# Mutating a minibinder against ribosomal protein L19

The surface this binder covered on bacterial 50S ribosomal protein L19 was mostly beta strand, with hydrophobic side chains set among charged ones and a short stretch of helix to one side.

Target sequence: MNRELNFKVGDIIKVHQRISEGDKTRIQIFEGAVLSIRGRGENKMFTVRKLVGDIAVERIFPLNSPNIEKILIKGQIKQKVTRSKLYFLRHSLQ

Starting minibinder, 83 residues: GGEYFRLNVRVDGEVLEYDGRTGSMEEFFSPFSAAHLLRLFRAAEAERNAEPDPALRSDVIEELYETLRRAYIARLAIDARNQ

Predicted starting complex, target first:
């Protein structure tokens, strides 16, 4: 499965993911800012960061994961994106 | 989901890091004070409740919420025994 990359670092996205709960599946949504996109071709990965008060929660997804139902772009972060990766946000908890 | 995740947690001006590959979230939060755990729990509760449909809630947010709840309750019990 070769998913087209339609978002960029700094975008706020909703990742709709199928997950298994026993013998059933459901869709969960993880919404956050794209922190990085790395790797090549079928091995491309992206990291999404969500703030929960004084906690930042980060998830790493394979772009081509068969469990990703869809990815919706909801906006962009307010900080100016001057780098290809936003890992510095980890230290400032932004 | 079984995908790797990380936490960055600000406590007393420092940022502590949890890596989902190297230890349990329960152990990570176990040394936190009752005051810190309560503050973090309320933020996780608010985030969890921001999605009113339980079927759409993120499994990582649910796990964070439940872990903070258990850690806070456990800390209160410890603190009560030490008075």
């Amino acid at each position: 499965m070769n998913r087209e990359l339609n978002f960029k670092v700094g975008d706020i996205i909703k990742v709709h993911q199928r997950i298994s709960e026993g013998d059933k599946t459901r869709i969960q949504i993880f919404e956050g800012a794209v922190l990085s996109i790395r790797g090549r071709g079928e091995n491309k990965m992206f990291t999404v960061r969500k703030l929960v008060g004084d906690i930042a929660v980060e998830r790493i997804f394979p772009l081509n994961s068969p469990n990703i139902e869809k990815i919706l772009i909801k906006g962009q972060i307010k900080q100016k994106v001057t780098r290809s990766k936003l890992y510095f946000l980890r230290h400032s908890l932004q | 989901g079984g995908e790797y995740f990380r936490l960055n947690v600000r406590v007393d001006g420092e940022v502590l890091e949890y890596d989902g590959r190297t230890g349990s979230m329960e152990e990570f939060f176990s040394p936190f004070s009752a005051a810190h755990l309560l503050r973090l729990f309320r933020a996780a509760e608010a985030e969890r409740n921001a999605e009113p449909d339980p079927a759409l809630r993120s499994d990582v947010i649910e796990e964070l919420y439940e872990t903070l709840r258990r850690a806070y309750i456990a800390r209160l019990a410890i603190d009560a025994r030490n008075q």

The binder's first strand paired with the target's backbone at A56, E58 and I60, while a binder loop ran along target R26 to I29. Every structure and binding outcome here was computed, and none was measured. Each variant was made from the best design so far, called the template, and compared with it. Mutations always refer to the binder.

## L56->E

The L56->E variant did essentially nothing to predicted binding. This loop residue met target I29 through a backbone hydrogen bond, which glutamate made just as leucine had. The side chain apparently mattered little, and the starting design remained the template.

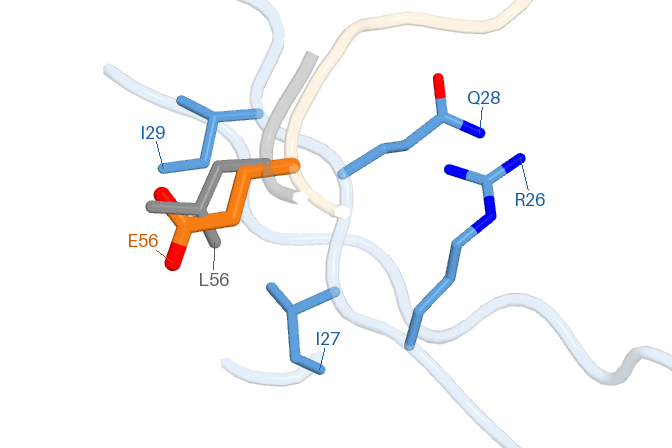
L56->E beside target R26, Q28 and I29, with the old side chain gray, the new one orange and target residues blue. The close-ups each come from a single predicted structure, whose polar contacts are dashed; a bond that most other predictions lack is treated as absent in the text.

## V60->E

V60->E made the binder a worse partner in the prediction. In the third helix, valine had packed against target R59; glutamate kept that contact and added a salt bridge. The contacts do not explain the decline, though burying a charge can cost more than pairing it repays.

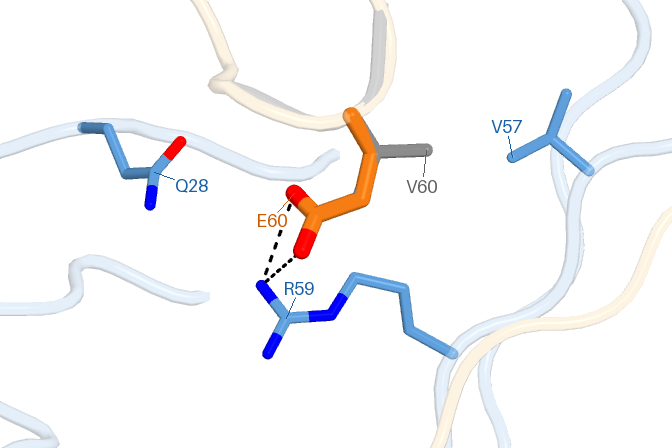
V60->E with target Q28, V57 and R59.

## E3->R

According to the structural model, E3->R left binding about the same. Near the binder's N-terminus, glutamate had hydrogen-bonded to target Q17 and formed a salt bridge with R59. Arginine made no lasting contact, so those interactions probably contributed little.

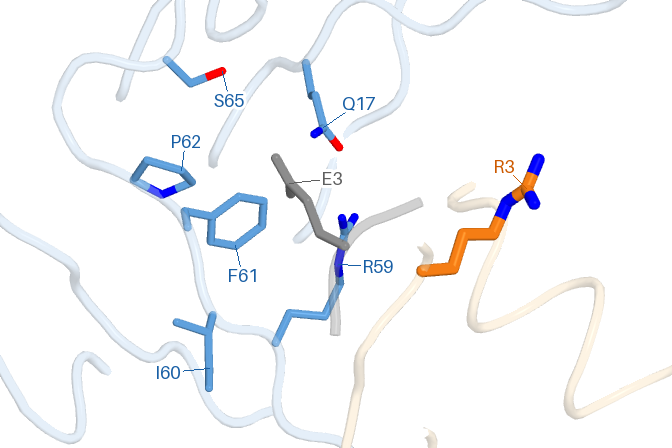
E3->R near target Q17, R59 and F61.

## G1->I + N8->Y

For G1->I + N8->Y, the computed verdict was neutral. Neither residue at position 1 engaged the target steadily. On the first strand, tyrosine kept the backbone bond to target A56, traded asparagine's hydrogen bond to R49 for one to R90, and packed against E58. Binder R10 meanwhile shifted from target D54 and L93 to H91, so gains and losses may have cancelled.

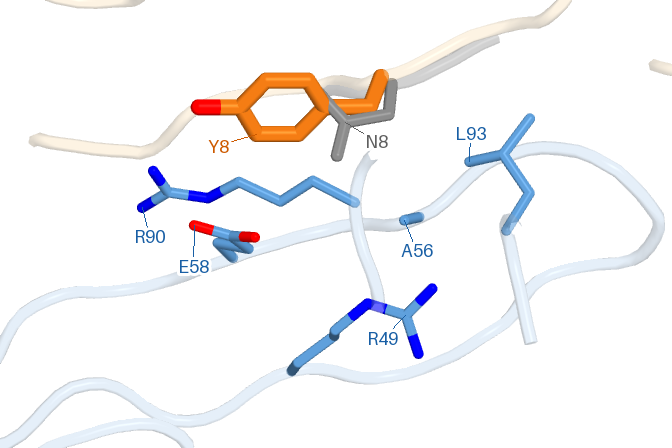
N8->Y among target R49, A56, E58 and R90.

## S58->D

The predicted affinity with S58->D exceeded the template's. Serine, in the loop before the third helix, had only grazed the target. Aspartate hydrogen-bonded to target Q28, packed against F30 and R59, and formed a salt bridge with R59. A short acidic side chain seemed well placed to reach that arginine, and binder L56 and I61 also gained packing on target I29 and V57. This variant became the template.

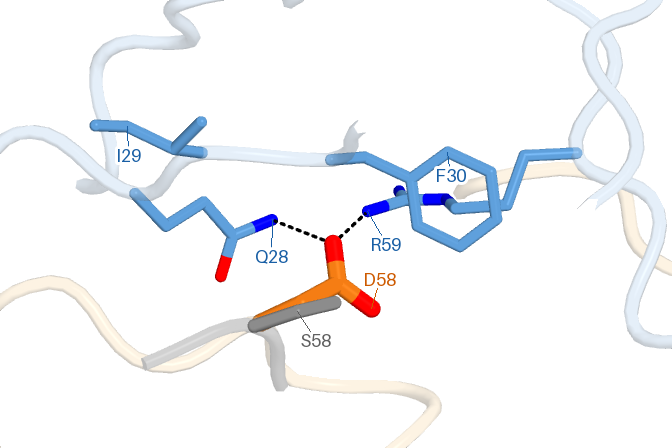
S58->D with target Q28, F30 and R59.

## D59->F + L64->I

Together, D59->F + L64->I reduced predicted binding. Both sat in the third helix. Phenylalanine kept aspartate's contacts with target Q28 and added packing on R59, but removed a negative charge from an arginine-rich area. Isoleucine touched target V57 instead of I55, and binder I61 lost its own contact with V57. Either mutation could have been responsible.

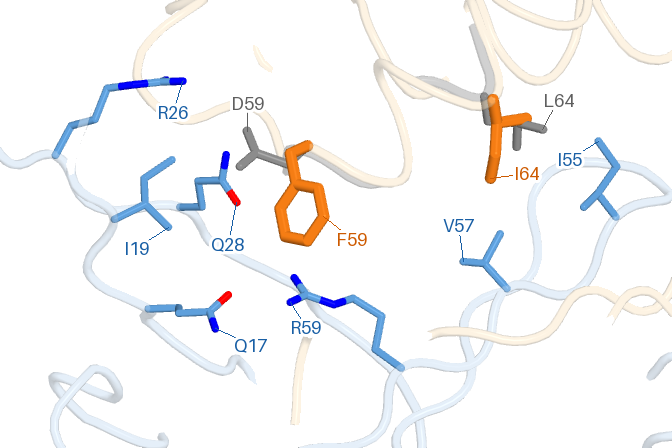
D59->F + L64->I with target R26, Q28, I55, V57 and R59.

## N8->I + L56->E

N8->I + L56->E made the design bind better in the model. Isoleucine, a beta-branched residue well suited to strands, kept the backbone bond to target A56 and packed on E58, giving up asparagine's hydrogen bond to R49. Glutamate at 56 lost leucine's packing on target I27 and I29 but held the backbone bond.

Contacts around target D54 also rearranged, with binder V9 and H36 engaging it as the R10 backbone bond and R39 salt bridge disappeared. The earlier neutral result for L56->E points toward N8->I, although that mutation was never tested alone. Both were carried into the new template.

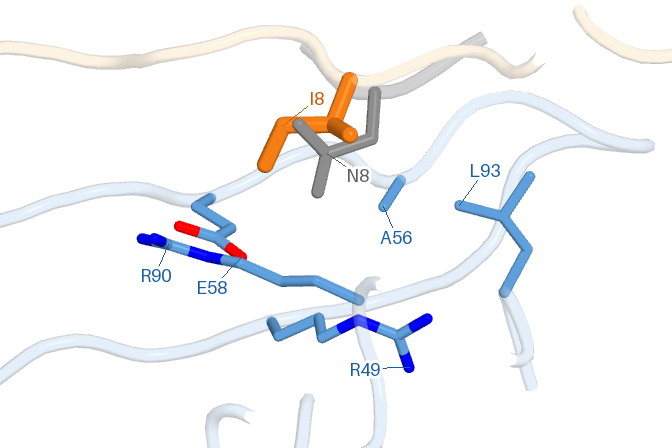
N8->I beside target R49, A56 and E58.

## I8->S + L16->K

The model indicated that I8->S + L16->K decreased binding. Serine preserved the backbone bond to target A56 but lost the packing on E58, and binder R6 came off target I60. Position 16, on the second strand, had no steady target contact before or after. A less well supported first strand is plausible, though lysine could have affected the fold.

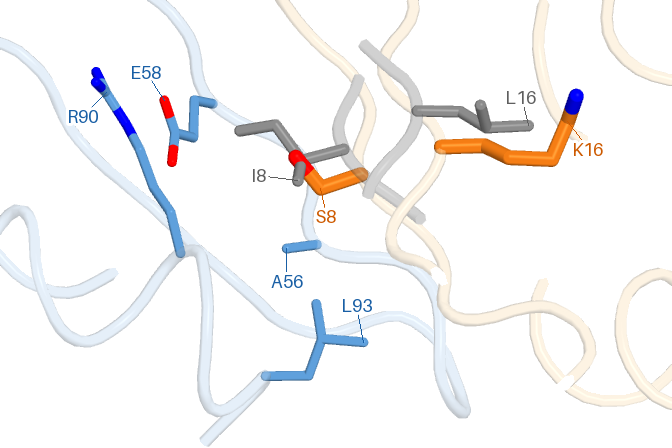
I8->S + L16->K, with target A56, E58 and R90.

## L40->F + V60->E

The prediction for L40->F + V60->E was strongly unfavorable. In the second helix, phenylalanine kept leucine's contact with target I55 and extended to D54, which lost its contacts with binder V9 and H36. Glutamate at 60 again paired with target R59. V60->E had already hurt on its own, and crowding by the larger ring may have compounded that.

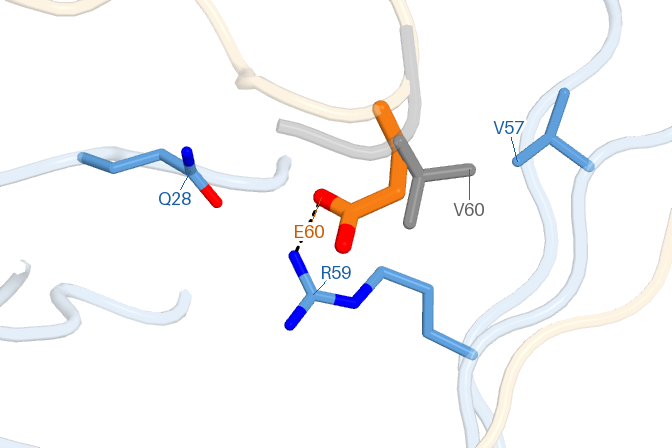
V60->E with target Q28, V57 and R59.

## E56->R + D58->S

Modelled affinity with E56->R + D58->S trailed that of the template. Arginine retained the backbone bond to target I29. Serine hydrogen-bonded to target Q28 but gave up aspartate's packing on F30 and salt bridge with R59. Undoing the helpful S58->D mutation was the likelier cause, though the arginine may have contributed.

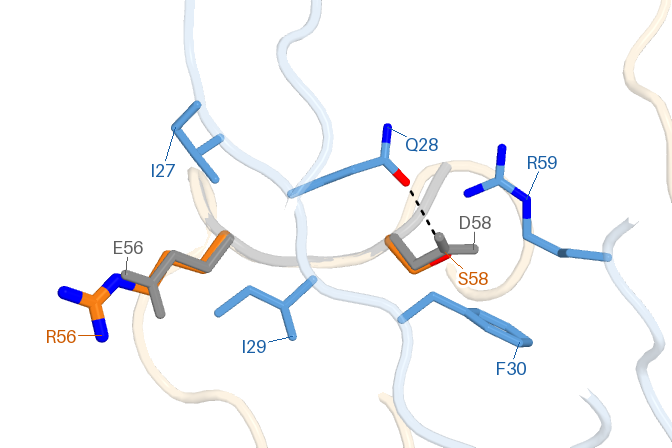
E56->R + D58->S along target Q28, I29, F30 and R59.

## L64->I

L64->I had little effect on predicted binding, and the template stayed. Leucine had packed on target V52 and I55, whereas isoleucine packed on V57, which binder I61 no longer touched. One hydrophobic arrangement apparently substituted for another, hinting that D59->F was the costlier half of the earlier pair.

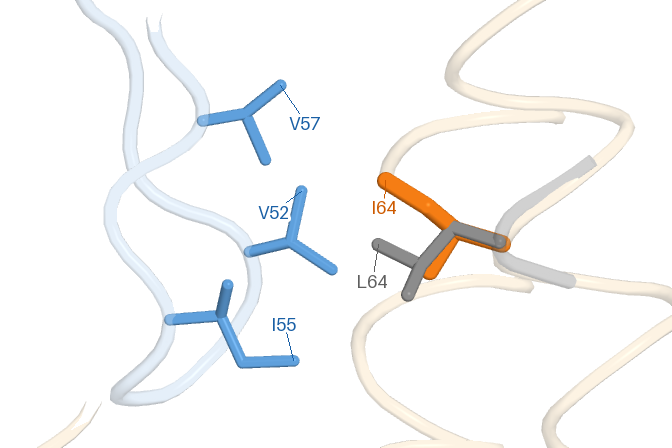
L64->I against target V52, I55 and V57.

## A43->F + D59->F

With A43->F + D59->F, the design was expected to bind worse. At 43, in the second helix, phenylalanine kept alanine's contact with target V52 and reached G53, while binder V9, F29 and H36 lost contacts with target D54 and I55. At 59, the ring packed on target R59 but sacrificed aspartate's salt bridge with R26. Crowding and the lost charge pair were both plausible causes.

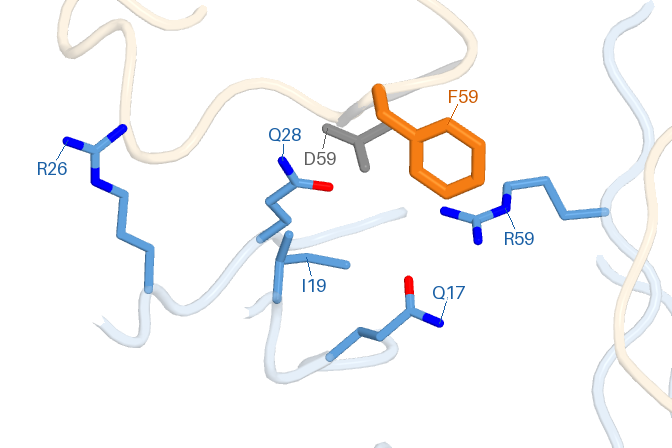
D59->F near target R26, Q28 and R59.

## R57->E + D58->Q

In the structural model, R57->E + D58->Q sharply decreased binding. Glutamate at 57 lost arginine's backbone hydrogen bond to target R26, as did nearby binder A55. Glutamine at 58 turned to target I29, abandoning F30 and the salt bridge with R59. The loop seemed to lose its seating as a whole, so neither mutation could be singled out.

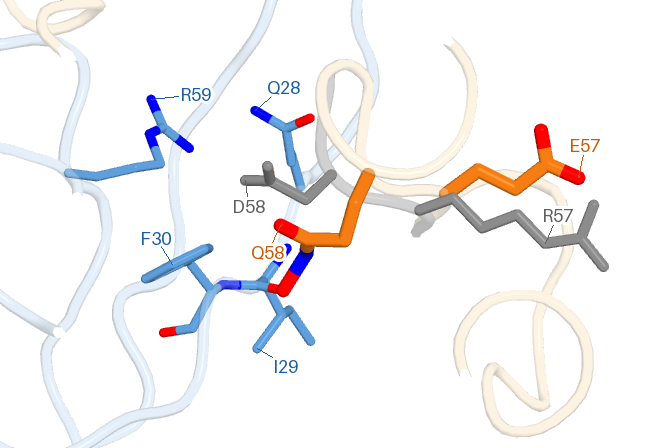
R57->E + D58->Q beside target Q28, I29, F30 and R59.

## L7->K

The computed verdict on L7->K was strongly unfavorable. Leucine had reached from the first strand onto target I55 and V57, while lysine merely brushed A56 and E58. Further along, binder Y4 lost its backbone pairing with target I60, and F5 its packing on R59. A charge at this hydrophobic spot probably unsettled the strand.

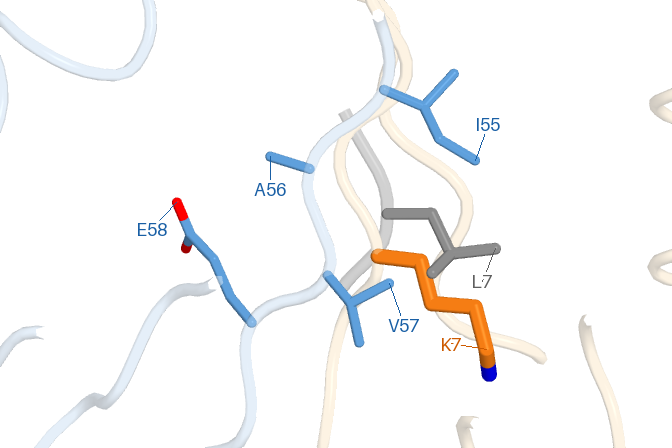
L7->K with target I55, A56, V57 and E58.

## F29->A + E47->R

Predicted affinity with F29->A + E47->R fell far below the template's. Binder F29, in the first helix, had packed on target I55. Binder E47, in the second, had packed on target K50 and V52 and formed a salt bridge with K50. The variant could not be placed reliably, so its contacts are unknown; lost hydrophobic bulk and repulsion from K50 are only possible explanations.

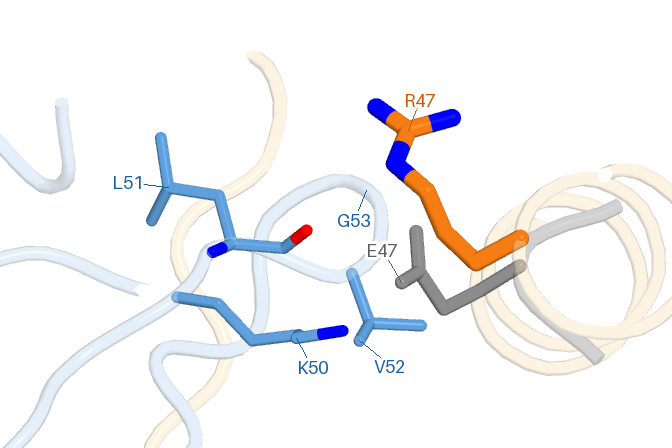
E47->R near target K50 and V52, with the variant laid onto the earlier design's pose.

## I8->D + D58->S

The I8->D + D58->S variant reduced predicted binding. Aspartate at 8 gained a salt bridge with target R49, but put a like charge beside E58, where isoleucine had packed. Binder Y4 lost its backbone bond to target I60, and serine at 58 again lacked the salt bridge to R59. Both the strand and the loop may have suffered.

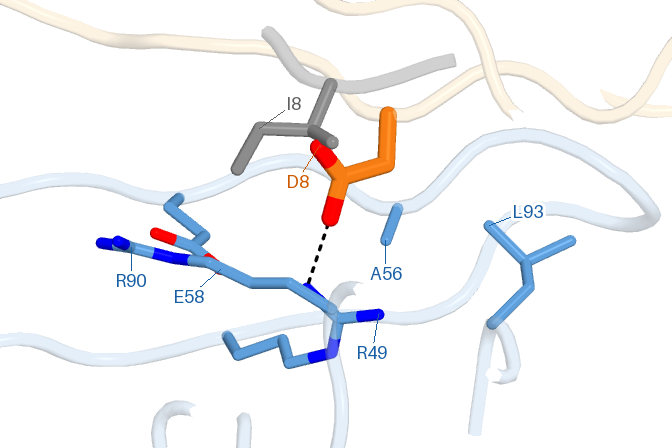
I8->D among target R49, A56, E58 and R90.

## L7->F + V60->R

L7->F + V60->R made the design bind worse in the prediction. Phenylalanine still packed on target I55 and V57, but its strand neighbors F5, I8 and V9 lost contacts with target R59, E58 and D54, respectively. Arginine at 60 packed on target R59 as valine had, now bringing positive charges together. Either the extra bulk or the charge could explain the loss.

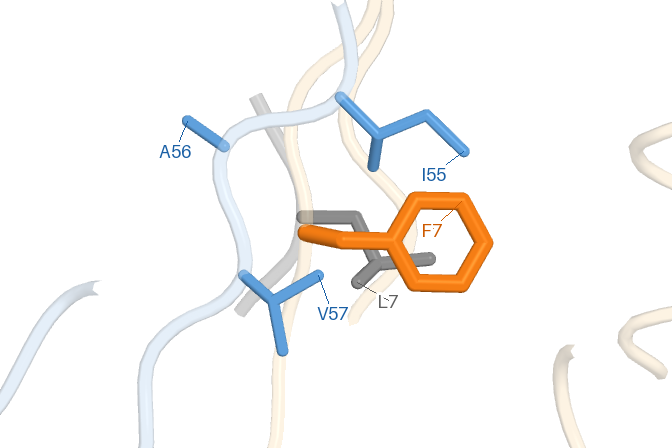
L7->F over target I55, A56 and V57.

## E47->G + D58->S

According to the model, E47->G + D58->S greatly weakened binding. Glycine, which tends to destabilize helices, lost glutamate's salt bridge with target K50 and scarcely reached V52. Serine at 58 hydrogen-bonded to K50 instead of pairing with target R59. Binder L7 and F29 both left target I55, suggesting a broad shift of the interface.

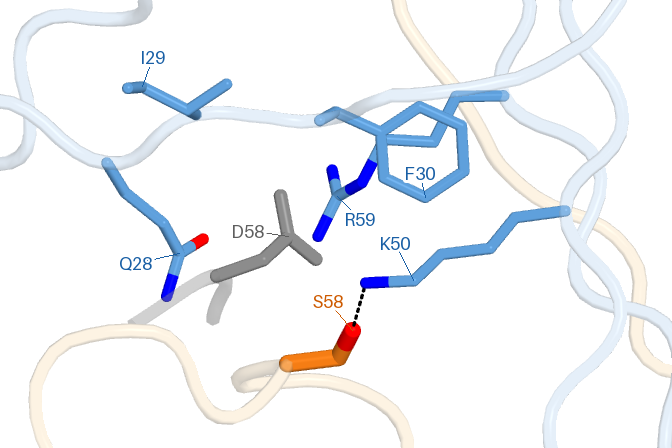
D58->S with target Q28, F30, K50 and R59.

## S58->D + N8->I + L56->E: the resulting design

The best design overall carried these three mutations. Its predicted binding was far better than the starting design's, and its interface was modelled with confidence.

Final sequence: GGEYFRLIVRVDGEVLEYDGRTGSMEEFFSPFSAAHLLRLFRAAEAERNAEPDPAERDDVIEELYETLRRAYIARLAIDARNQ

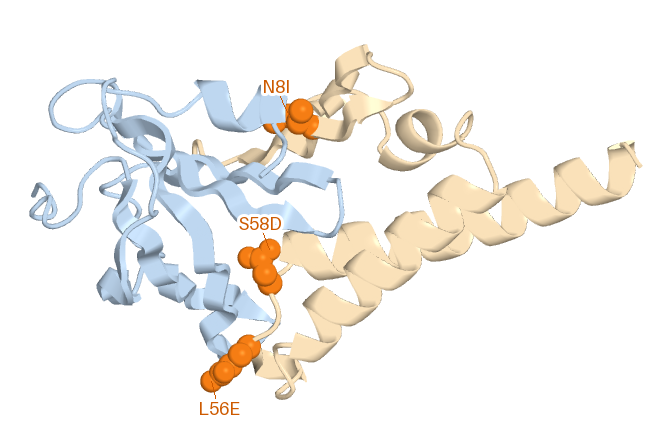
The whole final complex, with the target pale blue, the binder pale orange and side chains that differ from the start as orange spheres.

## What this target wants from a binder

The predictions favored a binder strand paired with target A56, E58 and I60, with leucine at binder position 7 covering target I55 and V57. Lysine there was especially costly. Isoleucine was the preferred residue at 8, though that evidence came from paired mutations. Binder F29, L40, A43 and L64 completed the hydrophobic cover over target V52 and I55; variants with phenylalanine at 7, 40 or 43 did worse, always alongside another mutation.

Acidic residues were favored at particular places. The clearest was binder D58, facing target R59, with weaker evidence for D59 facing target R26 and E47 facing target K50. A salt bridge alone was no guarantee: position 60 also met target R59, yet did best with valine, and the predictions argue against either charge there.

The binder loop from 55 to 57 held target R26 and I29 through its backbone, and that arrangement appeared worth preserving. The model left the most freedom at binder position 3, at 56 between leucine and glutamate, and at 64 between leucine and isoleucine.